A lone tryptophan sat in a loop at one end of the site, beside helices crowded with acidic side chains. It belonged to MazG, a nucleoside triphosphate pyrophosphohydrolase from Eubacteriales, and the binder was an antibody Fv. All structures and outcomes here were computed, and none was tested experimentally.

Target sequence: MSPLSRSYKIQKRAAEVGFDWPDVEGAILKIKEELLEFTEEYDNNDADKMEAEFGDLLFALVNMARFLKINPDVALNRTINKFIDRFEYIENNSTKDLKHMTLTEMDELWEKSKFQ

Starting binder: VH: QVQLVQSGAEVKKPGASVKVSCKASGYRSTPGLIHWVRQAPGQGLEWMGTILFILGETNYAQKFQGRVSMTRDTSTSTVYMELSSLRYEDTAVYYCARWRIVKSGFYSPKSYGYLDYWGQGTLVTVSS VL: QSVLTQPASVSGSPGQSITISCTGTSSYDIGYDYISWYQQHPGKAPKLMIYEDSKRPSGVSSRFSGSKSGNTASLTISGLQAEDEADYYCFSGAFGRDAVFGGGTKLTVL

In silico complex, binder last:
């Protein structure tokens, strides 16, 4: 079971006993708080605490997904598949080795891929 | 090690606008959540609003709604407070201050904090 | 004014202890808030003295202490010194909500 699905499941179980936000607005506010906390640890250059706050941020995003009845694994896989498709377009339409392309050249092909 | 450095004093006429800057300095410095606070001569501290640097999201005190605009520049780690339609009563020292959050549980309804670093203040004088 | 009420002034002699109060209202109860306290000398920016009701930042003298009971927070200064003469403000603010300062208290050292 993926970490996203584990998060969703444990949050749902906690909610069954009232350990939850009353609505999605609490979850959204918490995402903003976790972003702030992450940037504080980034400023301190503390790798362990950055990882902990990043995990807290991911957990808060799953909380919002749960309230909105979004499956976080399905949602992330949609983006992964989109990225793969558009990156494959870059590979198939490049006139040179990708390691020798600039970001600008790759971005131009990325933008063209949107019209497939 | 974070320092908040504000722009210099300004003299403005009634009806004009003023834009005060607040720059976070230091290695990997980000402003975080910045509060703007003013103090008229001989008066107490008055909260004006906040800007969350990473998102550019603002929250303004009702008194200043429609007259205040807070913005940021990510490339320079700077926040700005612009106050328009200036009146004589807007003569004050304007401070920026950085918020630190008190860590709370995942489902805490309120997350409190405090202002750990303050800018040096910017005197804005509104006179004819 | 402020929903956080402080006395306008307090005074004490060197060596004494003084306490500055900060009281919420029935509609702005601070019993579950975390209160911070700021010292401001004339012409200078405020300085954090107490956070989370009773914690001192590094570099703040142990003569400064904070407490909260019910709807009232208190800043206590023991062993009063001339340099303590300043204005003192309490503050309450939650993430995503409006914040508020107390009206301020002028401390005079006689």
């Amino acid at each position: 079971m993926s970490p996203l699905s584990r998060s969703y499941k444990i949050q749902k179980r906690a909610a069954e006993v009232g350990f939850d936000w009353p609505d999605v607005e609490g979850a959204i506010l918490k995402i903003k708080e976790e972003l702030l906390e992450f940037t504080e640890e980034y400023d301190n250059n503390d790798a362990d605490k950055m990882e902990a706050e990043f995990g807290d941020l991911l957990f808060a995003l799953v909380n919002m997904a749960r309230f909105l009845k979004i499956n976080p694994d399905v949602a992330l896989n949609r983006t992964i598949n989109k990225f793969i498709d558009r990156f494959e377009y870059i590979e198939n339409n490049s006139t040179k080795d990708l390691k020798h392309m600039t970001l600008t050249e790759m971005d131009e092909l990325w933008e063209k891929s949107k019209f497939q | 090690q974070v320092q908040l450095v504000q722009s210099g004093a300004e003299v403005k006429k009634p009806g004009a606008s003023v834009k005060v800057s607040c720059k976070a300095s230091g290695y990997r410095s980000t402003p975080g959540l910045i509060h703007w606070v003013r103090q008229a001569p001989g008066q107490g501290l008055e909260w004006m609003g906040t800007i969350l640097f990473i998102l550019g999201e603002t929250n303004y005190a009702q008194k200043f709604q429609g007259r205040v605009s807070m913005t940021r520049d990510t490339s320079t780690s700077t926040v700005y407070m612009e106050l328009s339609s200036l009146r004589y009563e807007d003569t004050a020292v304007y401070y920026c201050a950085r918020w630190r959050i008190v860590k709370s549980g995942f489902y805490s309804p309120k997350s409190y904090g405090y202002l750990d670093y303050w800018g040096q203040g910017t005197l804005v004088t509104v006179s004819s | 004014q402020s929903v956080l009420t402080q006395p306008a002034s307090v005074s004490g002699s060197p060596g004494q202890s003084i306490t500055i109060s900060c009281t919420g209202t029935s509609s702005y109860d601070i019993g579950y808030d975390y209160i911070s306290w700021y010292q401001q000398h004339p012409g200078k920016a405020p300085k954090l003295m107490i956070y989370e009701d009773s914690k001192r930042p590094s570099g703040v003298s142990s003569r400064f202490s904070g407490s909260k009971s019910g709807n009232t927070a208190s800043l206590t200064i023991s062993g009063l010194q001339a340099e303590d003469e300043a204005d003192y403000y309490c503050f309450s603010g939650a993430f995503g909500r409006d914040a508020v300062f107390g009206g301020g208290t002028k401390l005079t050292v006689l």

Numbering runs sequentially along each chain. Binder residues are marked HC (heavy chain) or LC (light chain), and unmarked residues are the target's. Each trial was built on the template, the best design up to that point.

The first trial was HC I54V, in CDR-H2, where the isoleucine lay against L35 and T39. The edited binder was predicted to bind about as avidly as the template, which was kept. Valine reached the same residues, so the extra carbon was apparently dispensable.

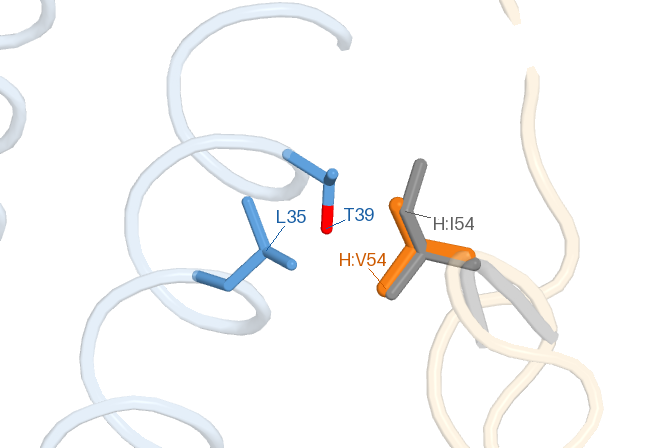
HC I54V beside L35 and T39, with the old side chain gray, the new one orange and target residues blue. Only one of the repeated predictions is pictured each time, with dashes for its possible hydrogen bonds; the text counts only contacts that most of the models share.

Next came HC S104I + F106T, in CDR-H3. The serine had grazed K30 and E33, while the phenylalanine rested on D56 and F59. Versus the template, this variant was probably the weaker binder, and it was dropped. Isoleucine found no lasting partner, threonine kept only F59, and HC Y107 lost its hydrogen bond to N63. Removing the ring may have loosened the loop, though either edit could have been responsible.

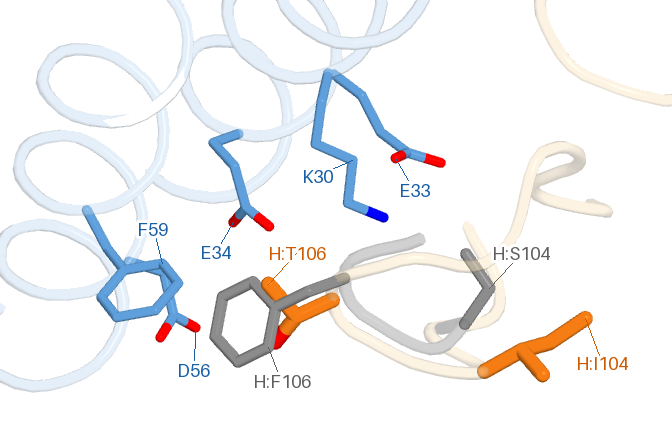
HC S104I + F106T with K30, E33, E34, D56 and F59.

HC T30F + F106Y changed that same phenylalanine along with a CDR-H1 threonine whose side chain and backbone hydrogen-bonded to D43. The prediction was an improvement, and this became the template. HC F30 kept the backbone bond and added contact with T39, while HC Y106 settled against W21, K30 and F59. Both rings plausibly buried more surface, but their contributions could not be separated.

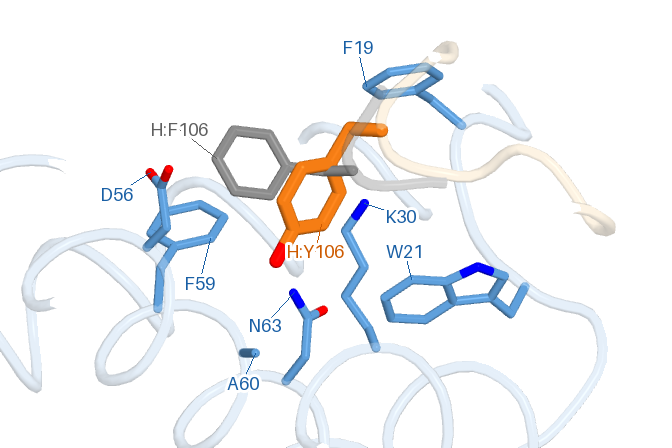
HC F106Y among F19, W21, K30, D56, F59, A60 and N63.

HC F30R + I54H replaced the new ring over T39 and D43, and the isoleucine touching T39. With these edits in place, the binder was expected to underperform the template, which stayed. Arginine formed a salt bridge with D43, but the backbone bonds from HC 29 and 30 disappeared, and histidine shifted to L35 and L36. An exposed ion pair was perhaps poor compensation for those bonds and the cover over T39.

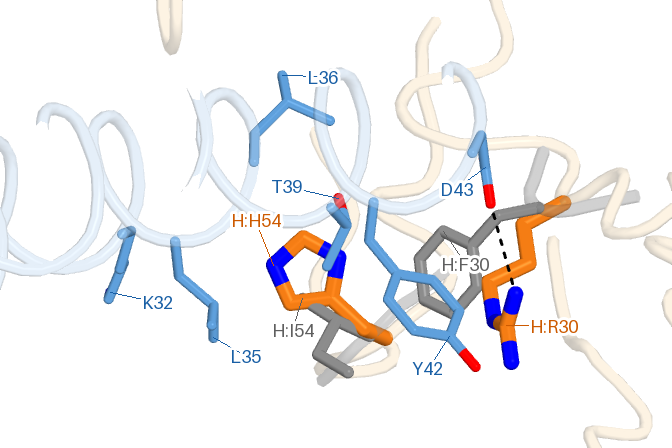
HC F30R + I54H with K32, L35, L36, T39, Y42 and D43.

In HC G32Y + LC F95W, the glycine had only brushed L36, and the CDR-L3 phenylalanine had nestled among L29, K32, E33 and L36. The pair produced far weaker predicted binding and was discarded. The complex could not be modelled reliably, leaving no contacts to interpret. Both edits added bulk near L36, so crowding was a reasonable guess.

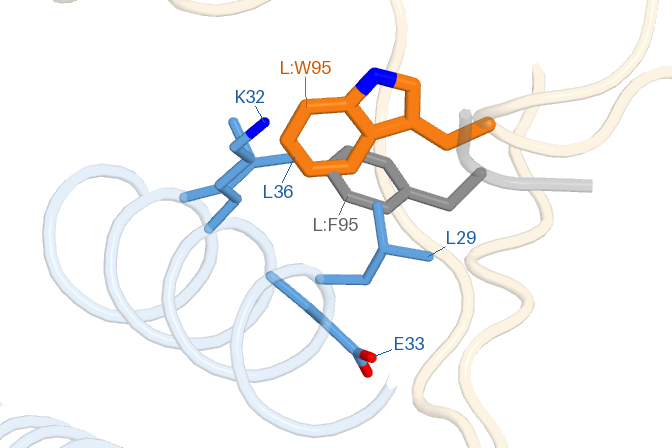
LC F95W with L29, K32, E33 and L36.

HC S29D + L52V altered a serine whose backbone bonded to D43 and a leucine that leaned on L36. This binder was predicted to hold the target less avidly than the template and was set aside. Aspartate lost the bond, and valine made no stable contact. Likely causes were repulsion from D43 and a side chain too short to reach L36.

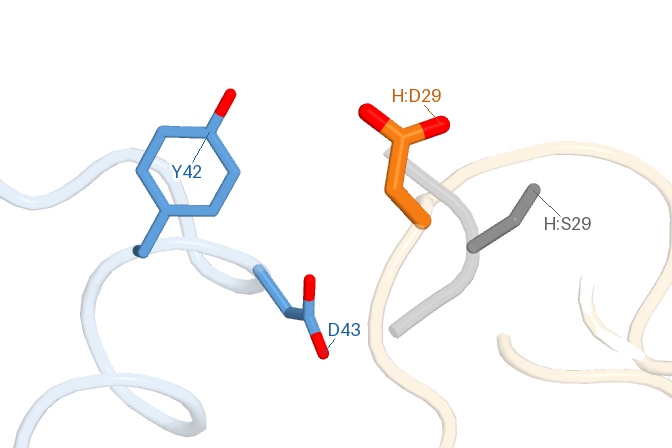
HC S29D near Y42 and D43.

HC Y107G took on the CDR-H3 tyrosine that lay against F19, D20 and W21 and hydrogen-bonded to N63. Against the template, it was probably the weaker binder and went no further. Glycine only skimmed F19, and neighboring HC Y106 lost W21 and K30. The ring seemed both to cover the target's loop and to steady its neighbor.

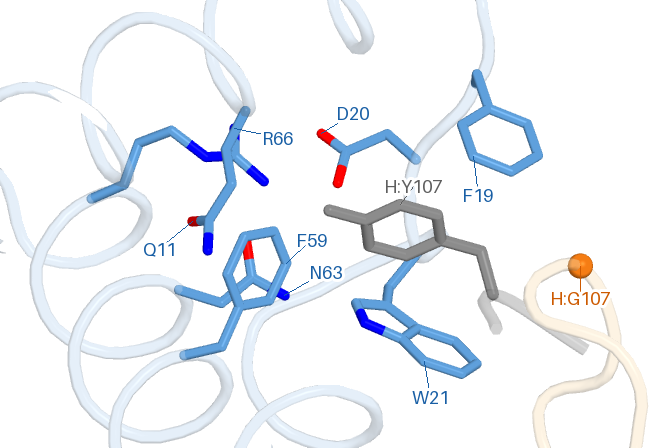
HC Y107G with Q11, F19, D20, W21, F59, N63 and R66.

HC Y107W put a larger ring in place of the same tyrosine. The computed result was a setback, so tyrosine stayed. Tryptophan still touched F19, D20 and W21, but it lost N63, and HC Y106 parted from W21. Together with the glycine result, this suggested that tyrosine's particular shape and hydroxyl mattered more than bulk.

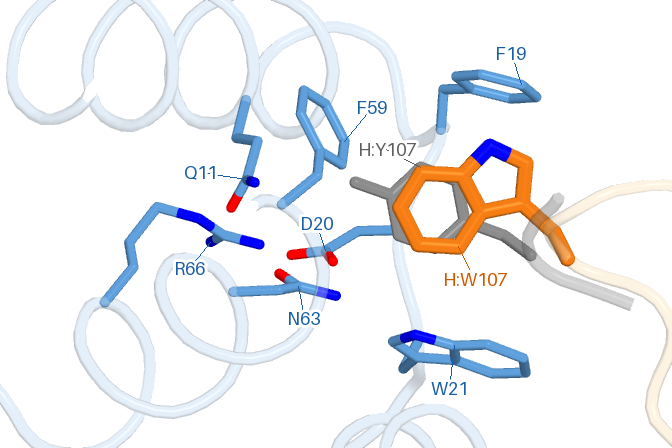
HC Y107W with Q11, F19, D20, W21, F59, N63 and R66.

HC Y106D + S111A changed the tyrosine against W21, K30 and F59 and a serine hydrogen-bonded to E33. With both in place, the binder fell far below the template in the predictions and was rejected. Aspartate engaged nothing consistently, alanine touched E33 without bonding, and HC Y107 lost F19. A small acid probably suited this aromatic patch near D56 badly, although the missing serine hydroxyl may have contributed.

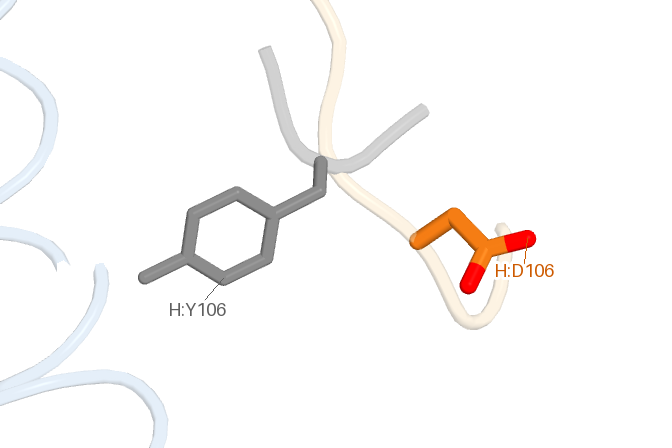
HC Y106D, with the old binder laid onto the new pose and no target residue close enough to draw.

HC K110L edited a CDR-H3 lysine with no regular partner on the target. It left predicted binding essentially unaltered, and the template stood. Leucine also stayed clear of the target, which presumably explained the indifference.

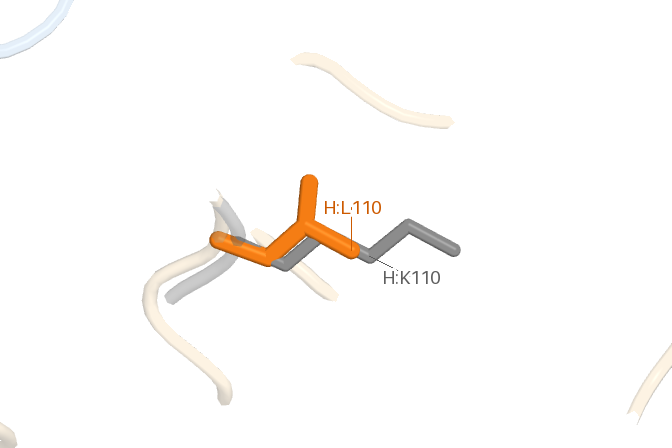
HC K110L, with no target residue close enough to draw.

HC R100E + LC F95Y replaced an arginine salt-bridged to E40 and the phenylalanine among L29, K32, E33 and L36. The variant was expected to bind less avidly than the template and was not kept. Glutamate sat near the like-charged E40, while tyrosine lost E33 and L36. Turning attraction into repulsion was an obvious suspect, but the lost packing could also have counted.

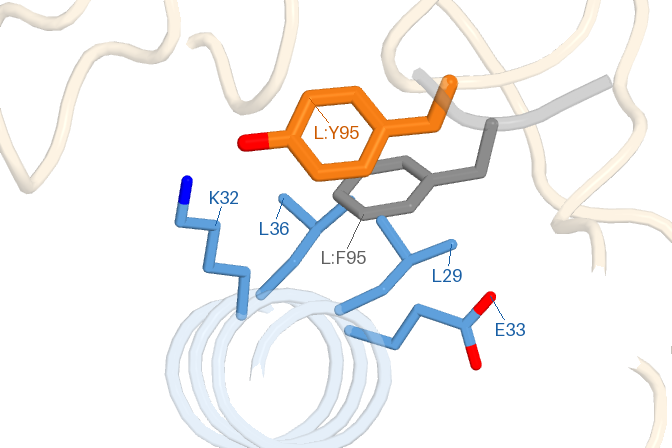
LC F95Y with L29, K32, E33 and L36.

In HC R28G + L55F, the CDR-H1 arginine had touched D43 and hydrogen-bonded to N45 and the Y42 backbone, while the leucine lay on L35. Versus the template, this was probably a much weaker binder, and it was abandoned. Glycine hardly reached D43, whereas phenylalanine still met L35. Losing the arginine's hold looked the likelier cause, though neither edit was tried alone.

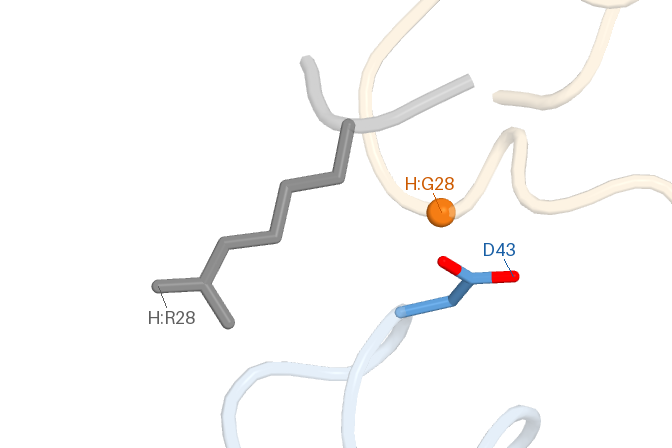
HC R28G near D43, with the old binder laid onto the new pose.

HC I101V + LC F95Y shortened a CDR-H3 isoleucine lying across E33 and E37 and revisited the phenylalanine spanning L29, K32, E33 and L36. The predicted outcome was a setback, leaving the template unchanged. Valine no longer reached E37, and tyrosine again gave up E33 and L36. Thinner coverage of this helix, through either edit or both, probably explained it.

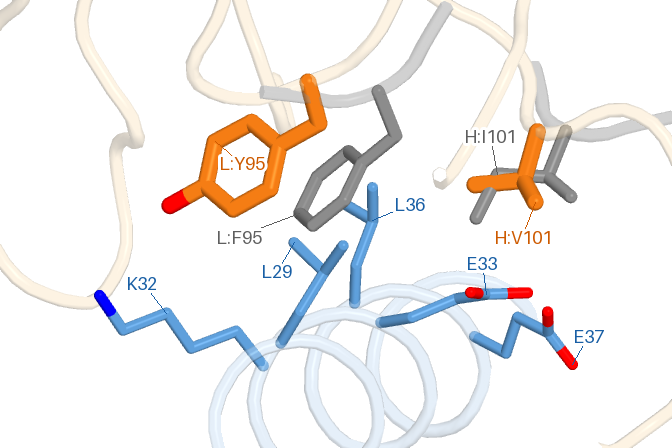
HC I101V + LC F95Y with L29, K32, E33, L36 and E37.

HC I101R changed only the isoleucine across E33 and E37. With it in place, the binder was predicted to outperform the template and replaced it. Arginine preserved the packing and formed salt bridges with E33, E34 and E37. Its long, positively charged side chain evidently suited this acidic cluster enough to outweigh the nearby K30.

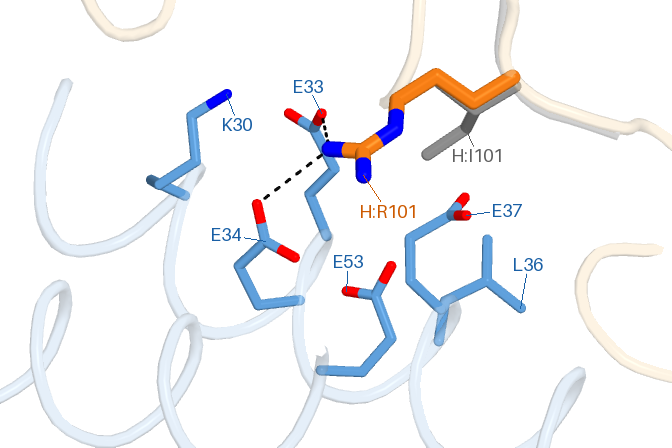
HC I101R with K30, E33, E34, L36, E37 and E53.

HC Y27N + LC D53V altered a CDR-H1 tyrosine that touched and hydrogen-bonded to N45, and a CDR-L2 aspartate without stable target contact. The pair produced tighter predicted binding and was adopted. Neither new residue engaged the target, so direct contacts did not explain the gain. Elsewhere, HC R28 left Y42, both it and HC R98 formed salt bridges with E40, and HC S108 gained a backbone bond to W21. Loop rearrangement, or less negative charge facing an acidic target, may have helped.

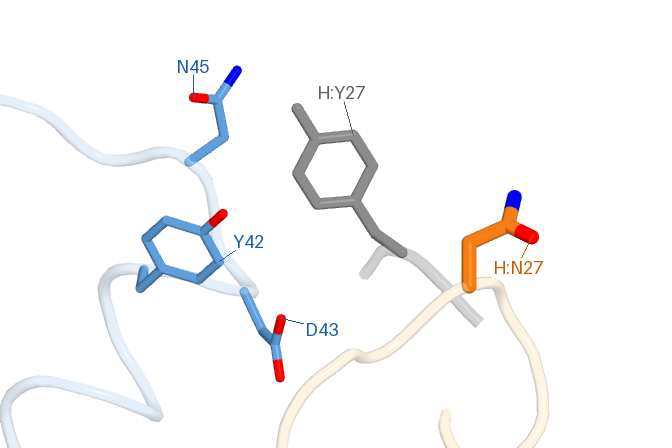
HC Y27N near Y42, D43 and N45.

The best design overall carried HC Y27N + T30F + I101R + F106Y and LC D53V. It was predicted to bind far better than the starting antibody, with a confidently modelled interface.

Final binder: VH: QVQLVQSGAEVKKPGASVKVSCKASGNRSFPGLIHWVRQAPGQGLEWMGTILFILGETNYAQKFQGRVSMTRDTSTSTVYMELSSLRYEDTAVYYCARWRRVKSGYYSPKSYGYLDYWGQGTLVTVSS VL: QSVLTQPASVSGSPGQSITISCTGTSSYDIGYDYISWYQQHPGKAPKLMIYEVSKRPSGVSSRFSGSKSGNTASLTISGLQAEDEADYYCFSGAFGRDAVFGGGTKLTVL

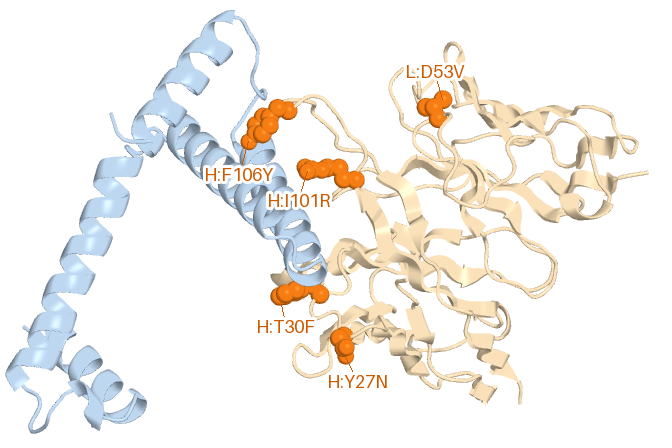
The final complex, with the target pale blue, the binder pale orange and side chains differing from the start as orange spheres.

For this target, the predictions favored positive charge along the acidic helix: arginine at HC 101 for E33, E34 and E37, and at HC 28, 98 and 100 around E40 and D43. They favored tyrosines at HC 106 and 107 against F19, W21, F59 and N63. Between these regions, the preferred designs covered L35, L36 and T39 with nonpolar side chains, namely HC F30, L52, L55, isoleucine or valine at HC 54, and LC F95. They also retained backbone bonds to D43 and the HC S111 bond to E33.

The predictions disfavored new acids facing the site, extra bulk near L36, and glycine or tryptophan at HC 107. Only the evidence for HC 101, HC 107 and valine at HC 54 came from single edits at the interface, so the other preferences were less certain.